Mutating a minibinder against a bacterial amidase

The target was an N-acetylmuramoyl-L-alanine amidase from Pseudomonadota, possibly a single domain of it: MDIDKTGKVQHPRVRLAIHGAIQRGEMKVINGIIVHQTGAYTAQSSFNSYKTANPNGAHFLIDKDGTIYQTASIYQKTHHVGFIKSRCMEEHKCTPAEVAALKGKTVGRQIGTVEKHKPFPRRYPDNSDSIGIEIVSGVQGQAFEAVTGAQQVSLTWLAAQLTSTLGISTREIYRHPQVSWKNATEASTAQW

The starting binder had 64 residues: QEEKYRKFFNFIISKYLKQAGDEKIAKEALKIFLKKGGAKFMKEAKKDEIHDAWDFIHLILEKK

Folding the sequences together gives this model.
């Protein structure tokens, strides 16, 4: 896919809806993709949230009908990940130094503070080096709804284009709860 | 100032619940917030750059 020098996608399948308020400074390296669900039933709910003070946001939003919006330049950070889990703990690959640095840390904030100072790929991708893809999705009780068939088609296409164009490893695409302390059902039905 | 923090925290609870948060956990976090006061939690959240509703709720639970 074509990406212009300002980090905007130039493709008929992607609708530009850039919201400057969610852009949080230059993102020089893109090491991964984090897949989210919004918790709201409409794309408009997300756009409304981007108009508040200091809003969280992602780079892409996939509507229930599969429409893909680009909401931030891919050369800009957005706040979408939160505190990350320990990659070496999740993968059972901690070095002795990493074990020592995590000793006595059992709370997500404490663990995330250790991890944020690690270089990629010793840590998961975070706000500083990842693209966020949000899927418009409501919640039933304490579980996110399944992604729609149209959203699945769009996500598969978008993930393939981003990884191929930007040289992102397909092994560095994560569901939000895989890398952060979130509800386990978020993006659980999403495939790429 | 405390009223402003309370209004913000109620907004955080709303976002947490919309993101499949547990209502019992939200109620517990509210009790701790009211008991300990909002100014302290807001200072910690800014220091740690917390912007995510789930991470904010977890910060409050951490402080008991």
């Amino acid at each position: 896919m074509d990406i212009d020098k300002t980090g905007k996608v130039q493709h008929p399948r992607v609708r530009l809806a850039i919201h400057g308020a969610i852009q949080r400074g230059e993102m020089k390296v893109i090491n991964g993709i984090i897949v989210h669900q919004t918790g709201a039933y409409t794309a408009q709910s997300s756009f409304n949230s981007y108009k508040t003070a200091n809003p969280n946001g992602a780079h892409f939003l996939i509507d229930k009908d599969g429409t893909i919006y680009q909401t931030a330049s891919i050369y800009q950070k957005t706040h979408h990940v939160g505190f990350i889990k320990s990659r070496c703990m999740e993968e059972h690959k901690c070095t002795p130094a990493e074990v020592a640095a995590l000793k006595g840390k059992t709370v997500g904030r404490q663990i995330g503070t250790v991890e944020k100072h690690k270089p990629f790929p010793r840590r998961y991708p975070d706000n500083s080096d990842s693209i966020g893809i949000e899927i418009v999705s409501g919640v039933q009780g304490q579980a996110f709804e399944a992604v729609t068939g149209a959203q699945q088609v769009s996500l598969t296409w978008l993930a393939a284009q981003l990884t191929s164009t930007l040289g992102i490893s397909t092994r560095e695409i994560y569901r939000h709860p895989q890398v952060s302390w979130k509800n386990a059902t978020e993006a659980s039905t999403a495939q790429w | 100032q405390e009223e402003k923090y309370r209004k913000f925290f109620n907004f955080i609870i709303s976002k947490y619940l919309k993101q499949a948060g547990d209502e019992k956990i939200a109620k517990e976090a509210l009790k701790i917030f009211l008991k300990k006061g909002g100014a302290k939690f807001m200072k910690e959240a800014k220091k740690d750059e917390i912007h995510d509703a789930w991470d904010f709720i977890h910060l409050i639970l951490e402080k008991k």

The site was mostly loops. The binder's loop residue A20 lay against target V139, Q142, F144 and N183. Binder residues 50 to 55 met target N56, H79, F83 and K182, while binder D48 and E62 paired with target R109. All structures here were modeled, so every effect on binding is a prediction, not a measurement. Each mutant was built on the reference, the best design up to that point.

W54M/D55P was predicted to weaken binding sharply. In helix 4, W54 had rested on target K182 and N183, while D55 hydrogen-bonded to the target's F83 backbone and formed a salt bridge with K182. The mutant could not be placed reliably. Proline may have distorted the helix, though the mutations were not separated.

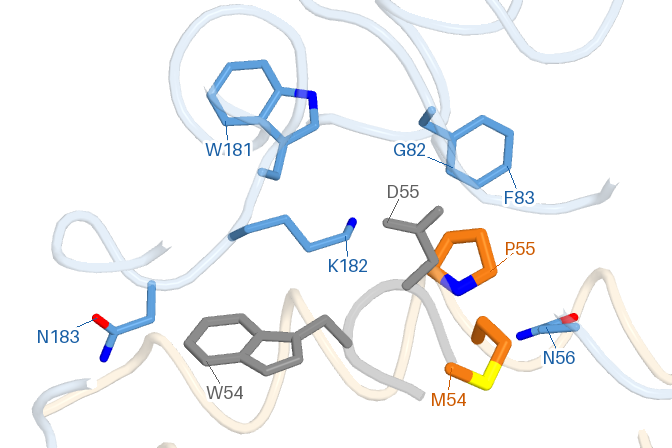
W54M/D55P laid onto the earlier pose near target F83, K182 and N183, with old side chains gray, new ones orange and target residues blue. Each close-up shows one of several predicted models, with close polar atoms joined by dashes; the discussion ignores those that don't recur across predictions.

E23K/A53P was predicted to improve binding and became the reference. Neither position had made steady contact. Now K23 in helix 2 grazed target Q142, P53 grazed target N56, and binder D52 settled against target G82. Proline at the start of helix 4 may have steadied the neighboring loop, but either mutation could be responsible.

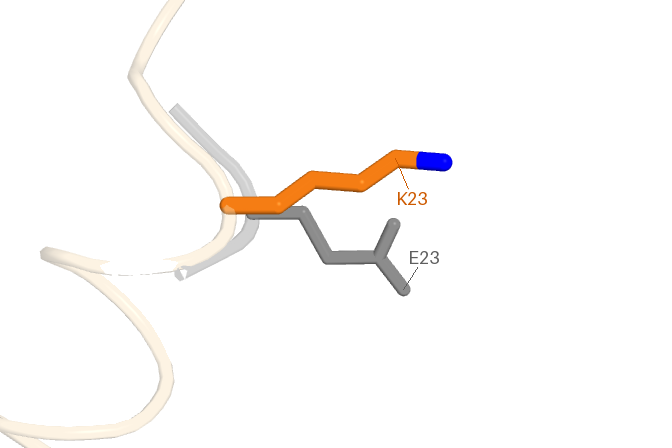
E23K, with no target residue close enough to draw.

For Q19K/H51L, the prediction was much weaker binding. Q19 in helix 1 had only brushed target T38, F144 and N183, whereas the loop residue H51 lay on target H79 and hydrogen-bonded to N56 and N127. No dependable pose emerged to show which mutation did the damage.

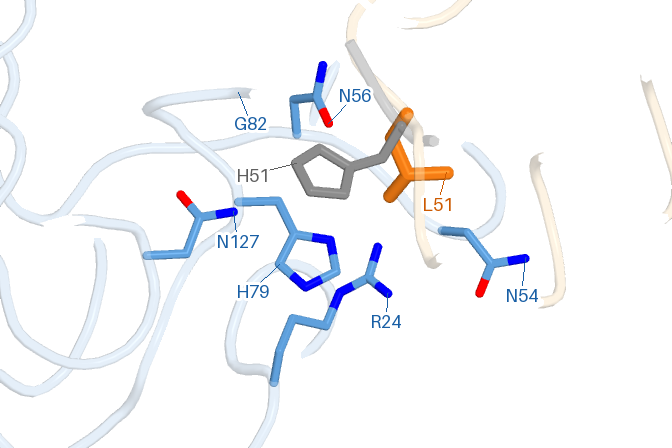
H51L near target N56, H79 and N127.

A20G/K63Y was predicted to bind more tightly and took over as the reference. Glycine gave up most of alanine's contact, but binder Q19 now leaned on target F144 and took up the backbone hydrogen bond to N183. Y63 made no steady contact, yet it removed a positive charge near target R109. Either loop freedom or reduced repulsion could explain the gain.

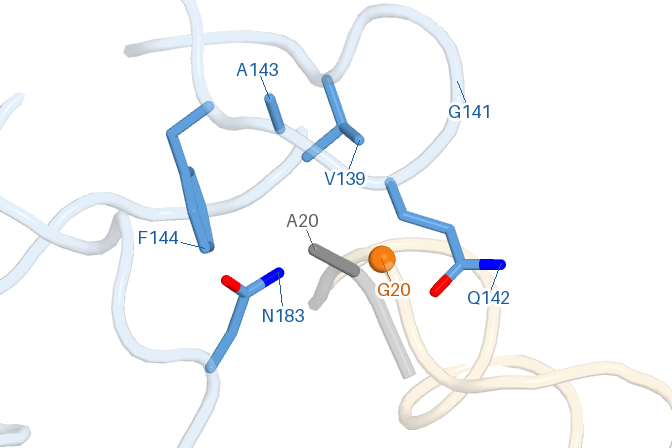
A20G beside target V139, Q142, F144 and N183.

Q19L/W54Y left predicted binding about the same, so the reference stayed. L19 still touched target F144, and the backbone bond to N183 passed to binder G20. Y54 covered target K182 and N183 as tryptophan had, suggesting that another aromatic ring can serve there.

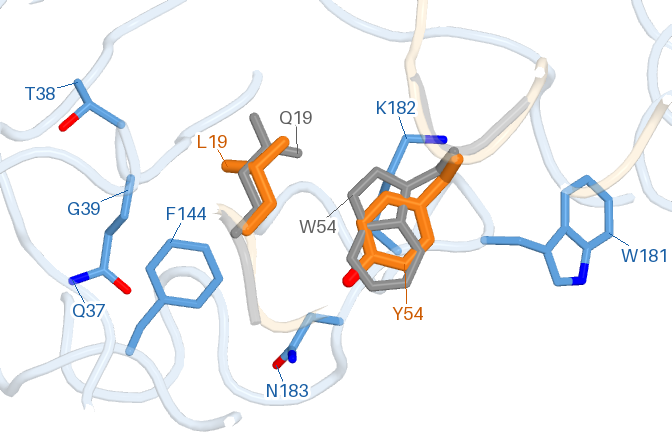
Q19L/W54Y with target F144, K182 and N183.

K15H also made no real difference to predicted binding and was dropped. This helix 1 position lost only a glancing contact with target S49.

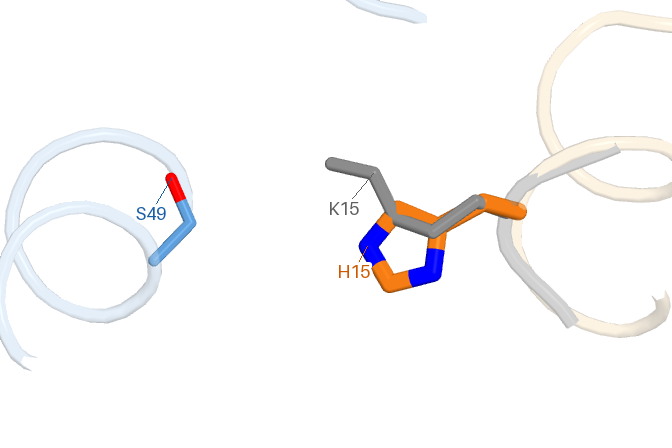
K15H near target S49.

With D52E/L59Y, predicted binding held level, and neither mutation was kept. The longer E52 preserved the salt bridge to target K182 and reached V81 and G82, while Y59 in helix 4 lay against target R109. Binder D55 lost its own bridge to K182, perhaps offsetting those gains.

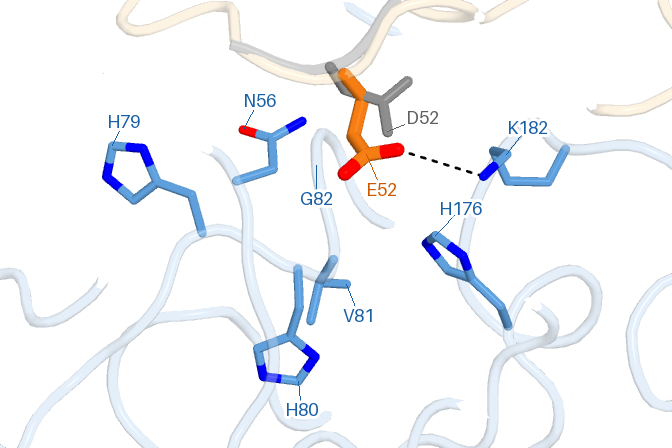
D52E among target V81, G82 and K182.

D52Q/D55N was predicted to impair binding severely. Both aspartates had paired with target K182, and their neutral replacements left no trustworthy pose. Amides can still hydrogen-bond, so the lost negative charge is the likely cause.

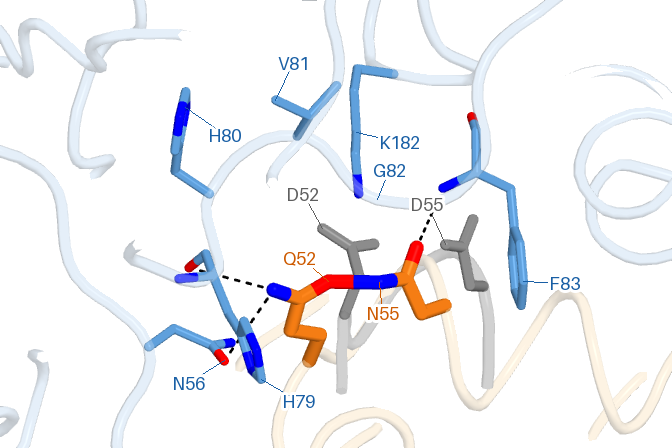
D52Q/D55N near target G82, F83 and K182.

H51F/D55S was predicted to bind far more weakly. F51 kept the backbone bond to target N56 but left H79 for target N54. S55 still bonded to the target's F83 backbone but could not form a salt bridge, and binder D52 stopped packing against K182. Either mutation may have been costly.

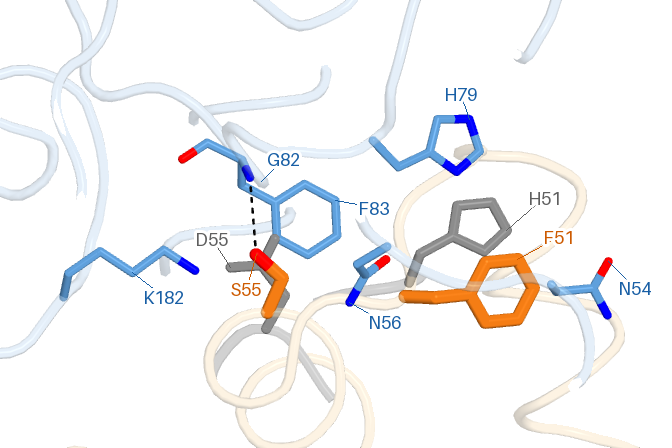
H51F/D55S with target N54, N56, H79, F83 and K182.

D48L/L59T had little predicted effect on binding and was set aside. L48 in helix 3 stayed against target R109 without the salt bridge, and T59 only skimmed target F83 and R109. That bridge seemed dispensable, perhaps because binder E62 still paired with the arginine.

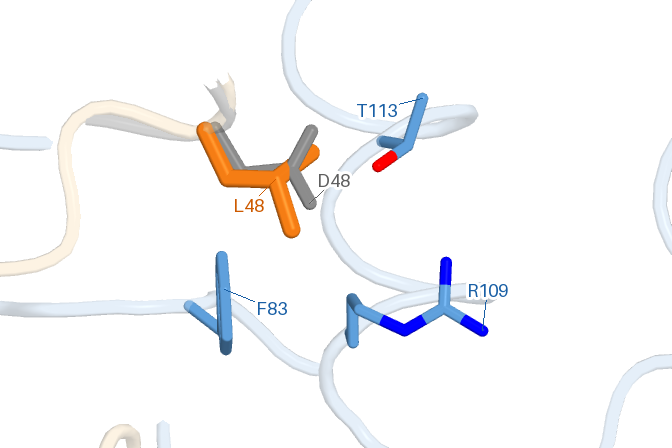
D48L near target F83, R109 and T113.

G20A/H51N was predicted to weaken binding. Alanine recovered its original contacts, but binder Q19 lost its hold on target F144 and N183, suggesting that the neighbors compete for this patch. N51 kept histidine's contacts and added a hydrogen bond to target H79, although binder D52 packed less against K182. The cost cannot be assigned to one mutation.

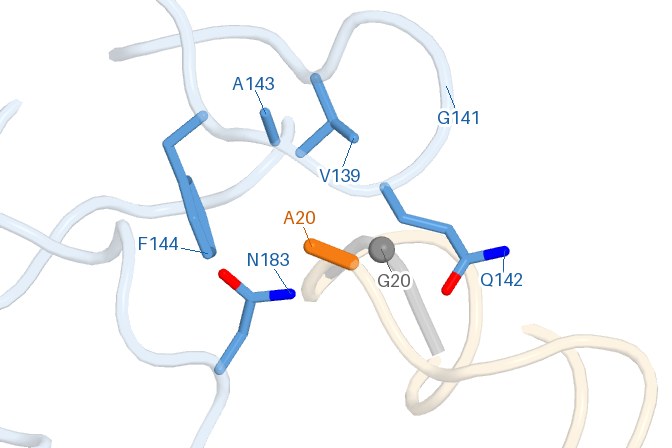
G20A against target V139, Q142, F144 and N183.

On its own, E62Q was predicted to impair binding. Near the end of helix 4, a salt bridge with target R109 became a neutral hydrogen bond, and contact with target V107 disappeared. The charge probably mattered here.

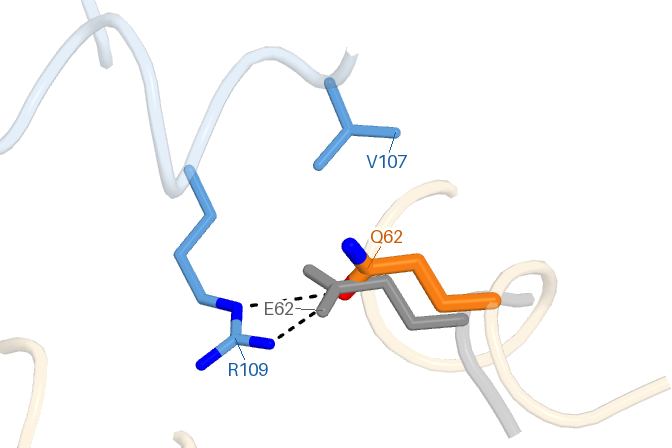
E62Q beside target V107 and R109.

Q19K alone was predicted to strengthen binding, and it became the reference. Lysine kept the contacts with target F144 and N183, lay along T38, hydrogen-bonded to the Q37 backbone and formed salt bridges with E134 and E186. Its long, positive side chain apparently suited an acidic pocket that glutamine and leucine had left unused. Binder K18 also gained contact with target G39, A40 and S45. This casts suspicion on H51L in the earlier pair, although that mutant lacked A20G/K63Y.

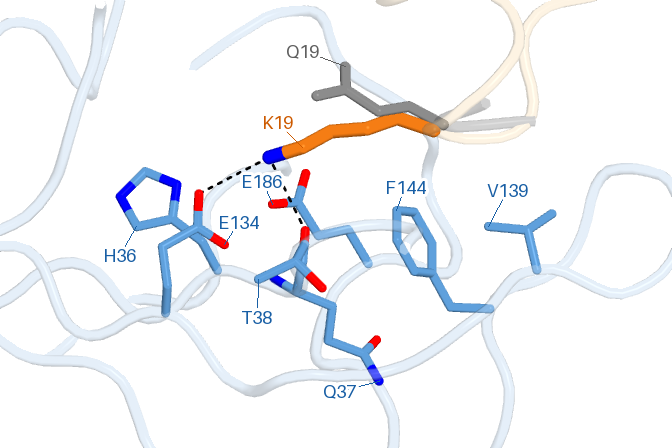
Q19K among target Q37, T38, E134, F144 and E186.

L59F was predicted to bind about as well as the reference, which stayed. The ring made fuller contact with target R109 while binder D22 lost touch with target Q142. As with tyrosine, extra bulk here brought no evident benefit.

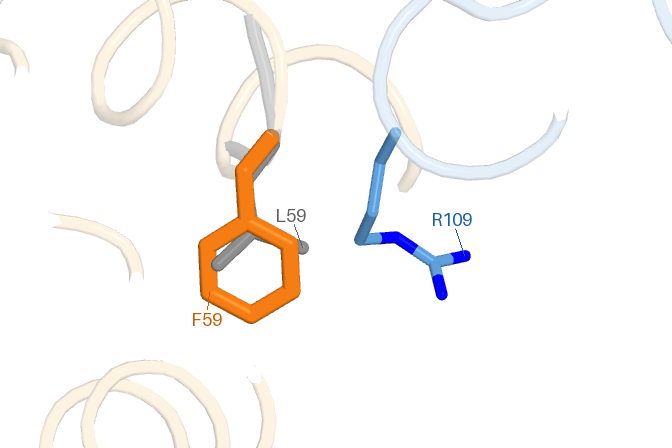
L59F next to target R109.

K18N/G21S was predicted to weaken binding greatly, and no reliable pose was found. K18 in helix 1 had lain across target G39 and A40 and hydrogen-bonded to S45, while G21 only brushed target Q142. Asparagine may have been too short, or serine may have restricted the loop.

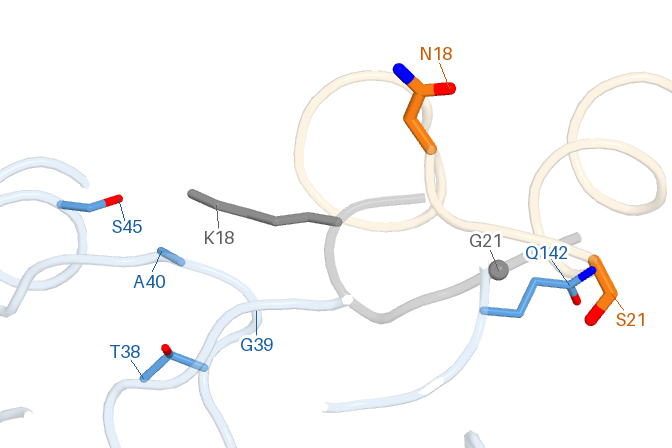
K18N/G21S laid onto the earlier pose near target G39, A40, S45 and Q142.

I50Y was predicted to bind more weakly. This loop position still met target F83, but binder D48 lost both its packing and its salt bridge with R109, while binder E49 paired with target K116. Since D48L had tolerated losing the bridge alone, crowding by the larger ring is a plausible explanation.

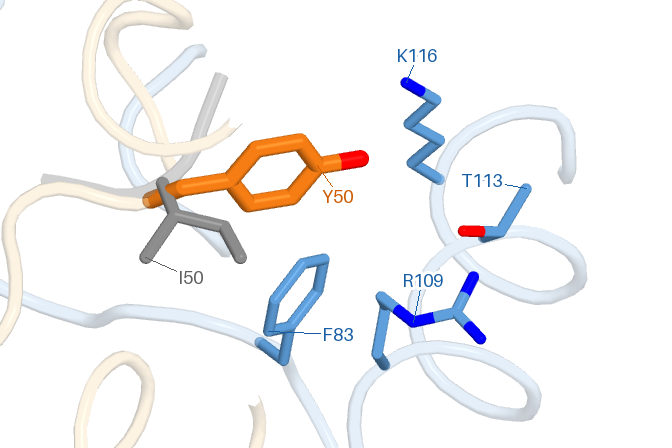
I50Y near target F83, R109 and K116.

D55K/L59I was predicted to impair binding heavily. K55 still touched target F83 but lost the backbone hydrogen bond and the bridge to K182, while I59 lay against F83 and R109. The binder shifted, and its K18 came away from the target. Other substitutions at 59 had been tolerated, so repulsion between binder K55 and target K182 is the likelier cause.

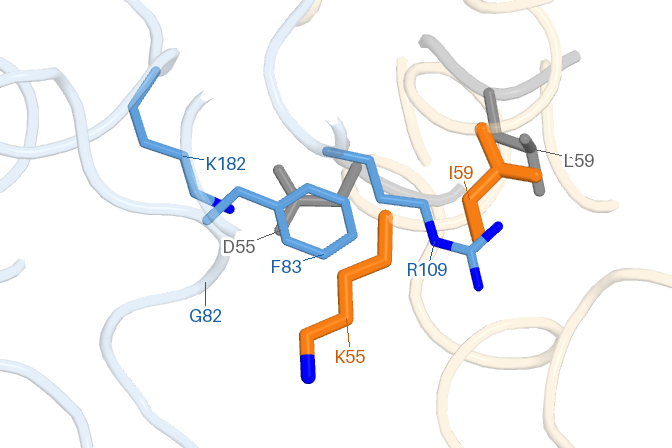
D55K/L59I with target F83, R109 and K182.

The best design overall carried Q19K/A20G/E23K/A53P/K63Y: QEEKYRKFFNFIISKYLKKGGDKKIAKEALKIFLKKGGAKFMKEAKKDEIHDPWDFIHLILEYK

It was predicted to bind far more tightly than the starting design, with a confidently modeled interface.

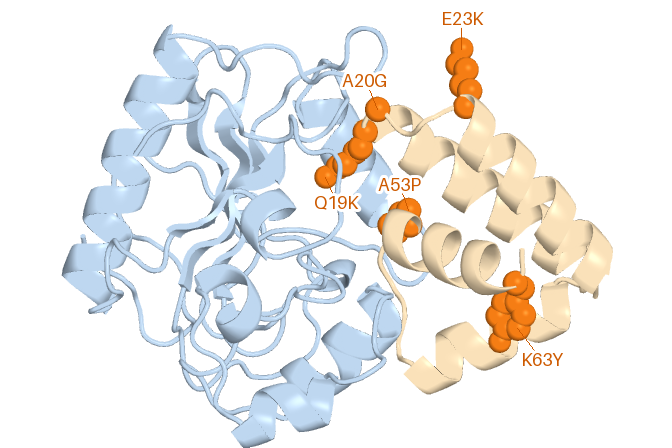
The final complex, with the target pale blue, the binder pale orange and side chains that differ from the start as orange spheres.

The predictions favor a binder with lysine at 19, reaching target E134 and E186, and glutamate at 62, facing target R109. Both preferences rest on single mutations, as does the choice of isoleucine over tyrosine at 50, against target F83. Paired mutations suggest keeping binder K18 on target G39, A40 and S45, glycines at 20 and 21, histidine at 51 against target H79, and an aromatic ring at 54. Target K182 appears to want acidic partners at 52 and 55, with either aspartate or glutamate serving at 52.

Binder positions 15, 48 and 59 looked more forgiving. The models argue against neutralizing E62, adding bulk at 50, or putting a positive charge near target K182 or R109. Above all, they discourage replacing H51 or D55: every mutant that did so was predicted to bind more weakly, though each carried a second mutation.